# Mutating a minibinder against a flagellar basal-body/hook protein

The target is a flagellar basal-body/hook protein C-terminal domain-containing protein from Emcibacteraceae.

Target sequence: MNNAINTSLSGLLASTSKLNVAASNIVNSRNTSTPKGTFAANPSAAALVNKAYTPLKHEQSSNKYGGVMSYNIPVNPASLTAYAPDDPVANEDGYVAIPNVNEFVEVGEMIKATNAYKANAQVLSTLAEIEEDFLDQFKD

Starting binder: MSLKEILKLTKANAKRLAKRMQEVIETYKKWKEESKKSPKVEYNEKQEEAYQKLVKAREEMKKTYLKI

Predicted starting complex, target first:
Amino acid sequence: MNNAINTSLSGLLASTSKLNVAASNIVNSRNTSTPKGTFAANPSAAALVNKAYTPLKHEQSSNKYGGVMSYNIPVNPASLTAYAPDDPVANEDGYVAIPNVNEFVEVGEMIKATNAYKANAQVLSTLAEIEEDFLDQFKD
Amino acid sequence: MSLKEILKLTKANAKRLAKRMQEVIETYKKWKEESKKSPKVEYNEKQEEAYQKLVKAREEMKKTYLKI
């Protein structure tokens, strides 16, 4: 009984972390920056060089008690180069860095995380009901 | 705190957080709908409004998560 509860609790936490990572990647997916190792052609954009977004990848593994452990690792490469000479942060060659985010994948991850969260919450609700019914049968 | 009380709090918090998670997904979908429209100046304002709603929904989800 306690292992099933701990498994569901760890699944709730992992699902929350997964959604937070996917949502962060999506919100920042269109933040352009000056490519690393180059200089912005527009001097007023120079302060943005160190504000490039680094996407995260949510990873999960099973622990020895049947639950999950999760952690977030940086995506490599963190950004891709694109030609956008009219972008204020473009370098002298006309290139920008954009975050290495696949929005289609991230939307899928958000949907999966939400569904996993709901499933684990239902399991916890069911376990609470079963635990209460079991204890009531041993009263008296 | 008893196990029953812990599970009740977890169930209530799970419902609240699931609602916030769904709101992030819905605001993202609205932002993408507005992003598909022509990027004229008039439509840029609607796209920016939808983007700010997505940012707010994600921040509210994060606040809800941290309270749990």
């Amino acid at each position: 009984m306690n292992n099933a509860i701990n498994t569901s609790l760890s699944g709730l936490l992992a699902s929350t972390s997964k959604l937070n990572v996917a949502a962060s990647n999506i919100v920042n997916s269109r933040n352009t920056s000056t490519p690393k190792g180059t200089f912005a052609a527009n001097p007023s954009a120079a302060a943005l060089v160190n504000k490039a977004y680094t996407p995260l990848k949510h990873e999960q593994s099973s622990n020895k008690y049947g639950g999950v452990m999760s952690y977030n690792i940086p995506v490599n490469p963190a950004s891709l180069t694109a030609y956008a000479p009219d972008d204020p942060v473009a370098n002298e060659d006309g290139y920008v860095a954009i975050p290495n985010v696949n929005e289609f994948v991230e939307v899928g991850e958000m949907i999966k995380a939400t569904n996993a969260y709901k499933a684990n919450a239902q399991v916890l609700s069911t376990l609470a009901e079963i635990e209460e019914d079991f204890l009531d049968q041993f009263k008296d | 705190m008893s196990l029953k009380e812990i599970l009740k709090l977890t169930k209530a918090n799970a419902k609240r957080l699931a609602k916030r998670m769904q709101e992030v997904i819905e605001t993202y979908k609205k932002w993408k709908e507005e992003s598909k429209k022509s990027p004229k100046v008039e439509y840029n304002e609607k796209q920016e409004e939808a983007y700010q709603k997505l940012v707010k929904a994600r921040e509210e989800m994060k606040k809800t998560y941290l309270k749990i």

All structures and outcomes here are computed predictions, untested by experiment.

## Step 1: Leu3→Phe

Q: The starting binder has no reliable pose, so its Leu3, in the first helix, has no known partners. What does phenylalanine do here?

A: Predicted affinity falls, and the parent sequence stays. The pose remains undefined, so contacts offer no explanation.

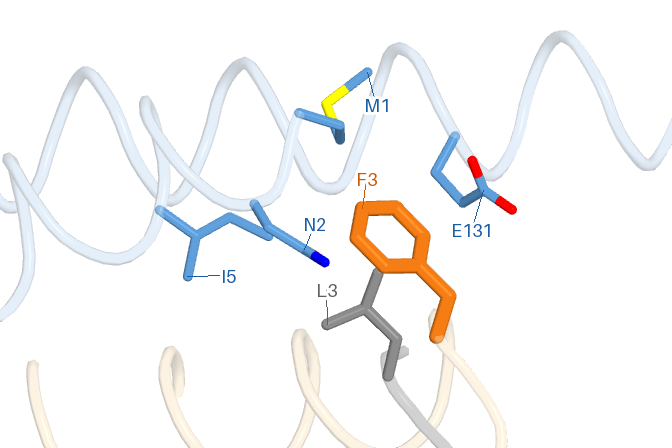
Leu3→Phe near target Met1, Asn2, Ile5 and Glu131, with the old side chain gray, the new one orange and target residues blue. The close-ups each come from a single predicted structure, whose polar contacts are dashed; some don't hold up in repeat predictions, and the text doesn't count them.

## Step 2: Ser35→Asp + Gln47→Lys + Arg58→Tyr

Q: Binder Ser35 (first helix), Gln47 and Arg58 (second helix) likewise lack defined contacts. How does changing all three fare?

A: The combination is predicted to boost binding greatly and becomes the parent sequence. Asp35 forms a salt bridge with target Arg30. Tyr58 hydrogen-bonds to target Asn20 and rests against Ala23, Ser24 and Val27, while Lys47 finds no lasting partner. The new contacts may anchor the binder, but no single mutation can be credited.

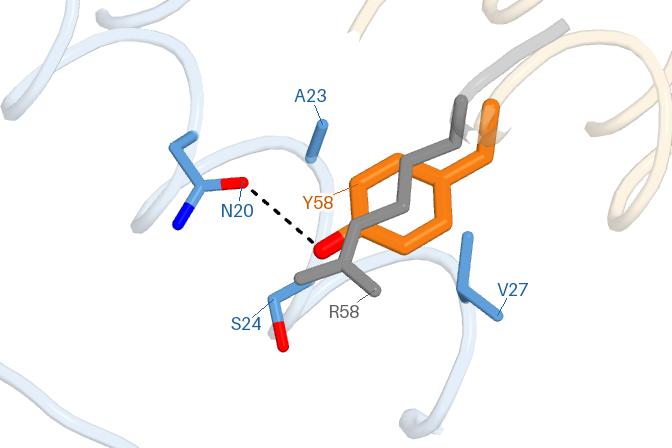
Arg58→Tyr beside target Asn20, Ala23, Ser24 and Val27.

## Step 3: Leu66→Tyr

Q: Binder Leu66, late in the second helix, grazes target Leu12 and Tyr117. What follows when it becomes tyrosine?

A: The modelled interaction gets weaker, so Leu66 stays. Tyr66 makes no consistent contact, and the binder shifts. Its Met21 and Tyr28 gain partners, but its Leu7, Thr10 and Ala14 lose theirs, which may be the greater cost.

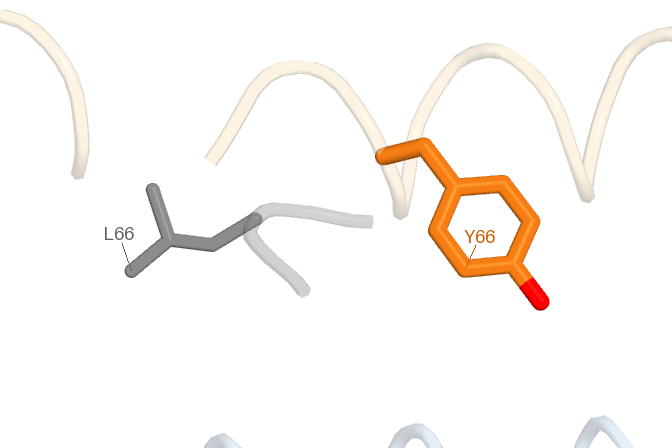
Leu66→Tyr, with no target residue near enough to draw.

## Step 4: Met61→Leu

Q: Binder Met61, in the second helix, lies against target Leu19. How does leucine compare?

A: It is predicted to destabilize the complex severely and is discarded. No reliable pose remains. Both residues are hydrophobic, so the site may need methionine's longer, unbranched shape.

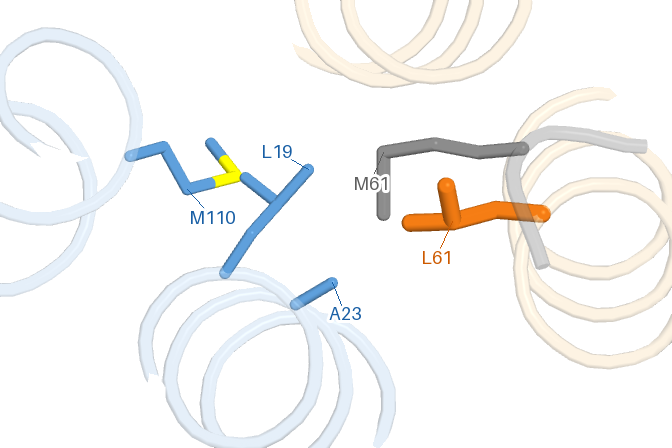
Met61→Leu with target Leu19, Ala23 and Met110.

## Step 5: Asp35→Val

Q: Binder Asp35 forms a salt bridge with target Arg30. What happens with valine instead?

A: Predicted affinity drops, and Asp35 is retained. Uncharged valine loses the contact, and binder Lys32 leaves target Glu103. Extra packing on target Val107 and Ile111 apparently cannot replace the charge pair.

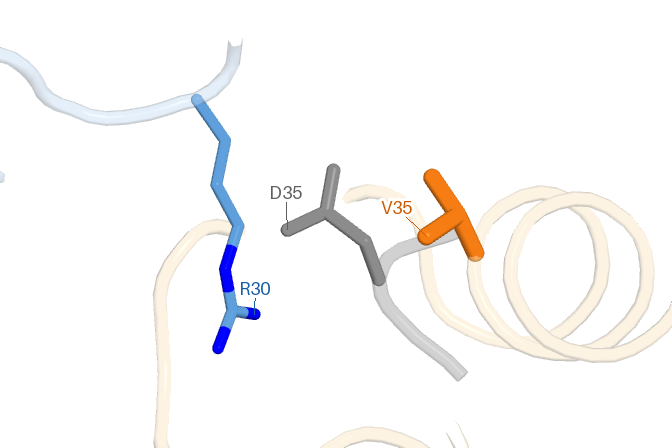
Asp35→Val next to target Arg30.

## Step 6: Tyr58→Ala

Q: Binder Tyr58 touches target Asn20, Ala23, Ser24 and Val27. What is the effect of trimming it to alanine?

A: The mutation is favored by the calculation and joins the parent sequence. Ala58 sits against target Ala23 and Ile26. The binder moves, giving up some contacts while its Leu3, Leu7 and Asn13 reach target Ala128, Ser125 and Tyr117, respectively. A small side chain probably lets the helices settle better.

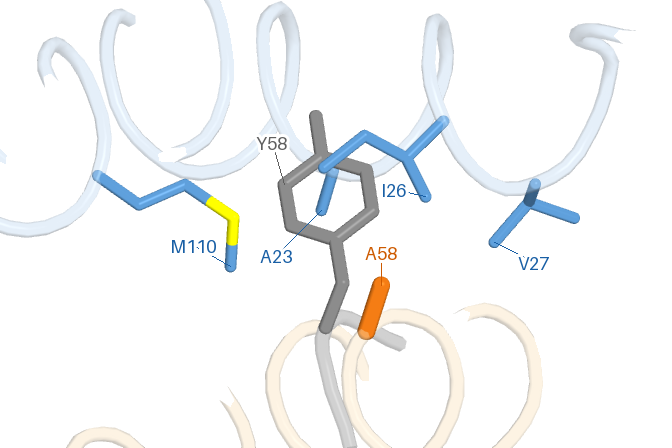
Tyr58→Ala with target Ala23, Ile26, Val27 and Met110.

## Step 7: Ile25→Leu

Q: Binder Ile25, in the first helix, meets target Ile111. How does its isomer perform?

A: Leucine is predicted to diminish binding and is dropped. It still meets Ile111, but binder Val24 loses target Val107 and binder Ala58 loses target Ala23. Moving the branch point may disturb nearby packing.

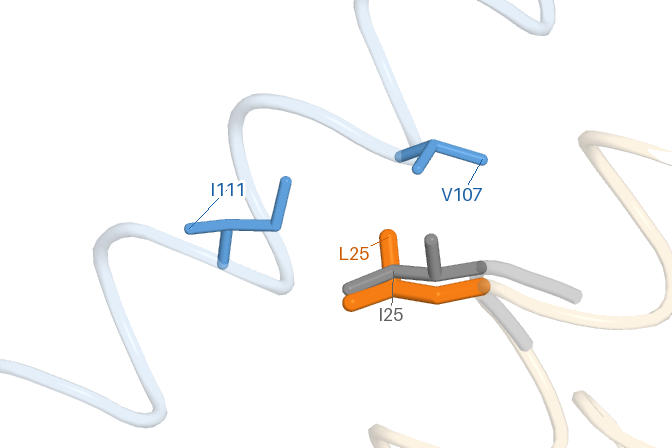
Ile25→Leu beside target Val107 and Ile111.

## Step 8: Leu3→Phe + Ala14→Ser + Ile68→Thr

Q: Binder Leu3, Ala14 and the terminal Ile68 touch target Ala128, Tyr117 and Leu12, respectively. What do an aromatic ring and two hydroxyl groups do?

A: The calculation disfavors the set, leaving the parent sequence unchanged. Phe3 reaches target Ile5 and Leu124, and Ser14 keeps Tyr117, but Thr68 disengages. Losing that hydrophobic contact may contribute, though the effects cannot be separated.

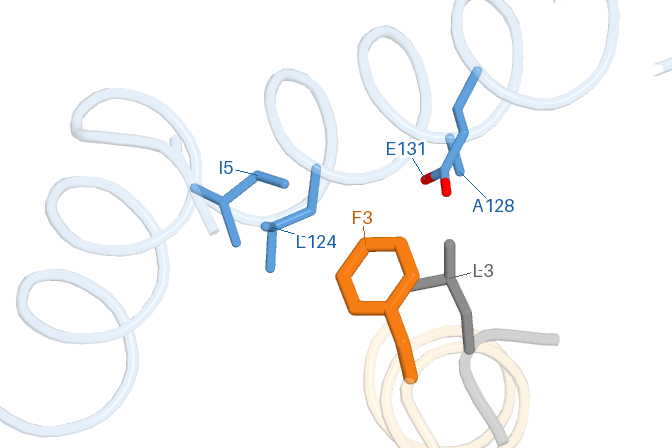
Leu3→Phe among target Ile5, Leu124, Ala128 and Glu131.

## Step 9: Thr10→Ile + Lys11→Tyr + Ala58→Phe

Q: Binder Thr10 contacts target Leu12, binder Lys11 brushes target Ser125, and binder Ala58 meets target Ala23 and Ile26. What if all three become more hydrophobic?

A: Predicted affinity falls sharply, and none is kept. Tyr11 reaches target Ala121 and Ser125, and Phe58 meets Ala23 and Val27, but Ile10 makes only glancing contacts. The binder shifts and loses the Leu3, Leu7 and Asn13 contacts gained in step 6, suggesting too much bulk.

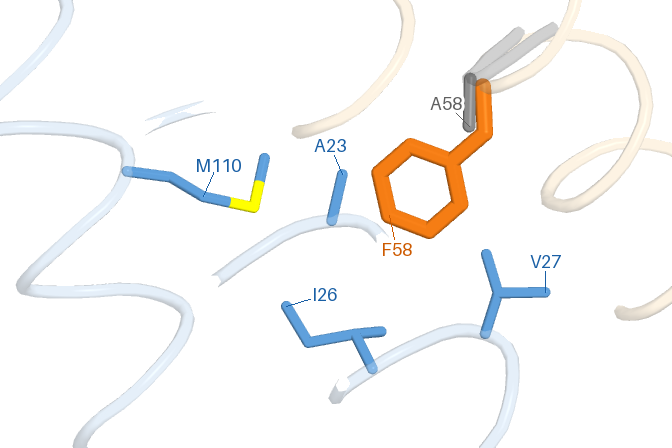
Ala58→Phe with target Ala23, Ile26, Val27 and Met110.

## Step 10: Ile6→Met

Q: Binder Ile6, in the first helix, only skims target Leu9 and Leu124. How does methionine fare?

A: The modelled interaction gets much weaker, so Ile6 remains. Met6 presses against Leu9, and binder Thr10 gains target Ala121. These contacts do not explain the decline.

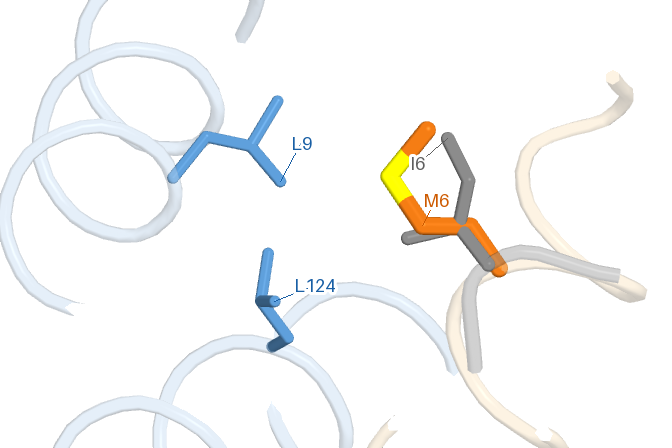
Ile6→Met near target Leu9 and Leu124.

## Step 11: Met21→His + Leu54→Tyr + Lys62→His

Q: Binder Met21 lies against target Met110, Ile111 and Thr114. Binder Leu54 grazes target Ile26 and Val107, and binder Lys62 touches target Ala23 and hydrogen-bonds to Ser24. What do polar rings do here?

A: They are predicted to destabilize the complex greatly and are rejected. The binder no longer docks reliably. Histidine plausibly suits Met21's largely hydrophobic patch poorly, but any of the three could be responsible.

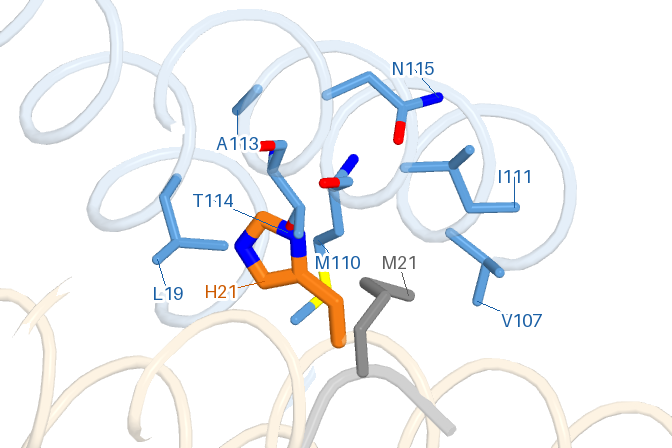
Met21→His on the earlier pose, near target Leu19, Met110, Ile111 and Thr114.

## Step 12: Leu3→Ile

Q: Binder Leu3 rests on target Ala128. What changes with isoleucine?

A: Binding is predicted to diminish, and Leu3 stays. Ile3 holds no contact, and binder Ile68 loses target Leu12. Leucine's shape appears to fit this end of the helix better.

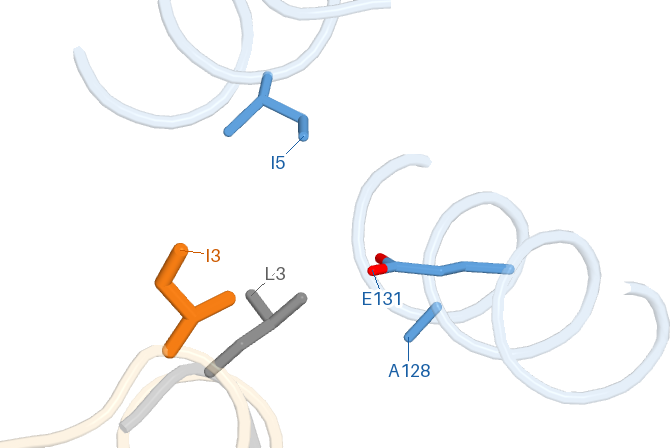
Leu3→Ile near target Ile5, Ala128 and Glu131.

## Step 13: Thr10→Leu

Q: Binder Thr10, in the first helix, touches target Leu12. What does leucine do on its own?

A: It is strongly disfavored by the calculation and is not carried forward. Leu10 keeps Leu12, but binder Leu3, Leu7 and Ile68 lose contacts, despite gains at binder Ala14 and Val55. The site seems to prefer something small and partly polar.

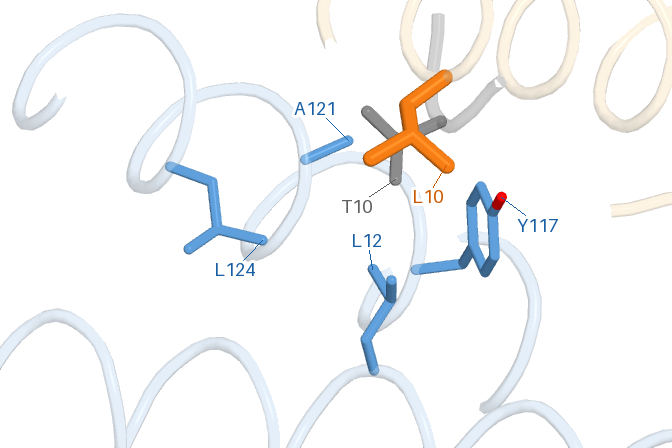
Thr10→Leu among target Leu12, Tyr117, Ala121 and Leu124.

## Step 14: Lys11→Trp + Leu54→Phe + Val55→Glu

Q: Three binder residues make light contacts: Lys11 with target Ser125, Leu54 with target Ile26 and Val107, and Val55 with target Ile26 and Val27. What comes of two aromatics and an acid?

A: Predicted affinity falls steeply, so the parent sequence stands. Trp11 finds target Ile130 and Phe134, Phe54 covers Ala23, Ile26 and Val27, and Glu55 touches Val27. However, the binder shifts and its Leu3, Leu7 and Thr10 lose their partners. The added bulk may pull it out of register.

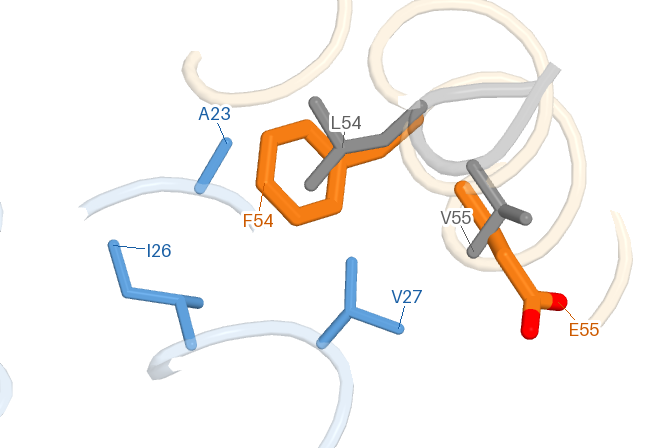
Leu54→Phe and Val55→Glu beside target Ala23, Ile26 and Val27.

## Step 15: Leu7→Ile + Glu48→Gln + Ala58→Phe

Q: Binder Leu7 touches target Ser125, binder Glu48 forms a salt bridge with target Arg30, and binder Ala58 meets target Ala23 and Ile26. How does this trio fare?

A: The modelled interaction gets far weaker, and all three are discarded. Ile7 moves to target Leu124 and Ala128, and Phe58 adds Val27 and Met110. Neutral Gln48 loses the salt bridge, and binder Asn13 loses its hydrogen bond to target Tyr117. The extra packing apparently cannot offset these losses.

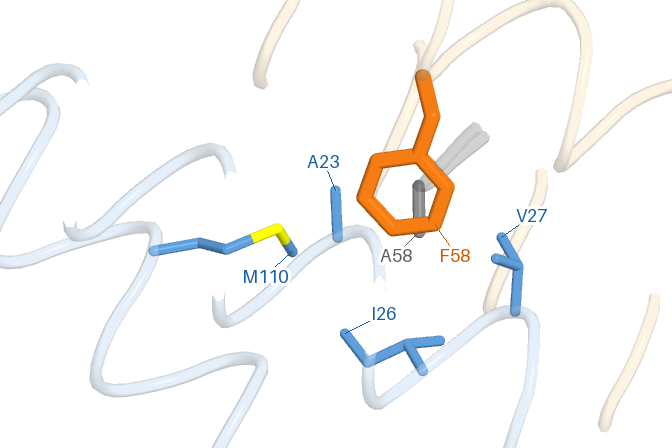
Ala58→Phe amid target Ala23, Ile26, Val27 and Met110.

## Step 16: Leu7→Tyr + Ala18→Asp + Met61→Lys

Q: Binder Leu7 touches target Ser125, binder Ala18 brushes target Thr114, and binder Met61 lies against target Leu19 and Met110. What do a ring and two charges bring?

A: They are predicted to destabilize the complex and are not adopted. In a shifted pose, Tyr7 keeps Ser125 and Asp18 has no partner. Lys61 touches target Thr114 and hydrogen-bonds to Asn115, but sits near the positive Lys118. Repulsion and lost packing on target Val107 and Ile111 may both contribute.

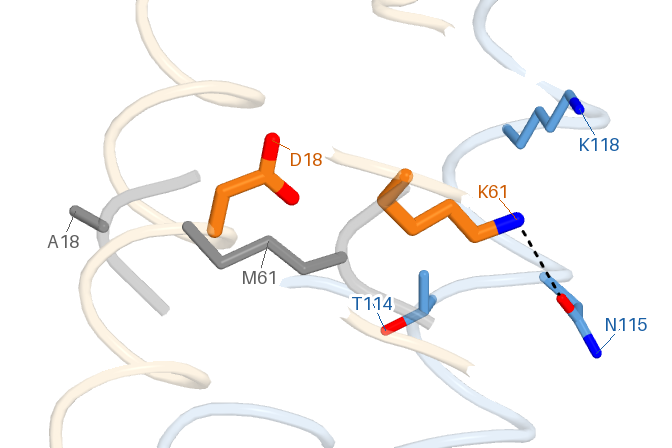
Met61→Lys and Ala18→Asp near target Thr114, Asn115 and Lys118.

## Step 17: Glu42→Ile

Q: Binder Glu42, in the loop between the helices, has no lasting contact with the target. What does isoleucine do there?

A: Predicted affinity rises greatly, making this the parent sequence. Ile42 also stays clear of the target, but the pose changes. Binder Leu3 gains target Leu127, and binder Thr10 gains packing and a backbone hydrogen bond with target Tyr117, while binder Met21 leaves target Ile111 and Thr114. The effect is presumably indirect, perhaps through the loop's shape or charge.

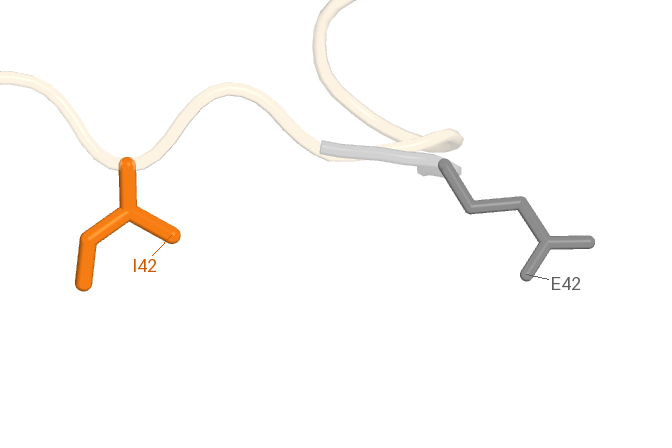
Glu42→Ile, with no target residue close enough to show.

## Step 18: Thr10→Val

Q: Binder Thr10 now touches target Leu12, Tyr117 and Ala121, with a backbone hydrogen bond to Tyr117. How does the similarly sized valine compare?

A: The calculation disfavors it, and Thr10 stays. Val10 keeps all three neighbors, but the hydrogen bond disappears and the binder shifts, its Asn13 and Leu17 leaving target Thr16. Threonine's polarity probably matters as well as its size.

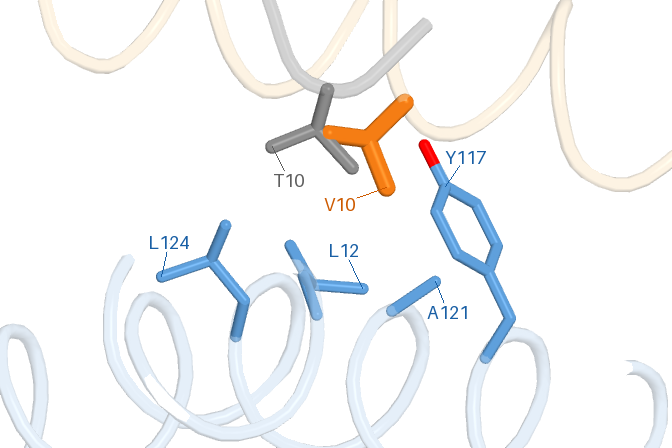
Thr10→Val with target Leu12, Tyr117, Ala121 and Leu124.

## What this target wants from a binder

The best design comes from step 17 and carries Ser35→Asp + Glu42→Ile + Gln47→Lys + Arg58→Ala. It has a confidently modelled interface and far higher predicted affinity than the start.

Final binder: MSLKEILKLTKANAKRLAKRMQEVIETYKKWKEEDKKSPKVIYNEKKEEAYQKLVKAAEEMKKTYLKI

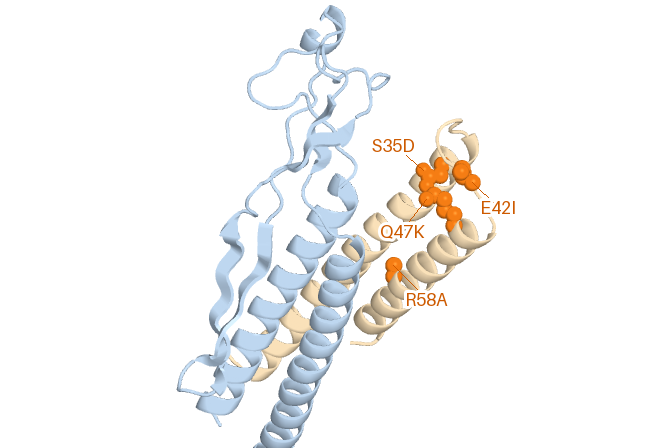
The final complex, with the target pale blue, the binder pale orange and side chains that differ from the start as orange spheres.

The predictions favor closely fitted nonpolar side chains along the target's helices. Binder Leu3, Ile6 and Leu7 cover target Ile5, Leu9, Leu124, Leu127 and Ala128. Binder Met21 and Met61 share target Met110, and binder Tyr28 and Trp31 meet target Ile26. Target Tyr117 is a hub, hydrogen-bonded by binder Thr10 and Asn13 and flanked by binder Ala14, Leu17, Tyr65 and Ile68.

Charge pairs complete the modelled interface: binder Asp35 with target Arg30, and binder Lys40 with target Asp86. The calculation also prefers binder alanine over tyrosine at 58 and isoleucine over glutamate at 42, although the latter never contacts the target.

The predictions argue against nonpolar replacements for binder Thr10, removing the charge of Asp35, and seemingly conservative swaps at binder positions 3, 6, 25 and 61. Aromatic rings at 11, 54 and 58 and lysine at 61 also look unpromising, though that evidence comes mostly from combined mutations.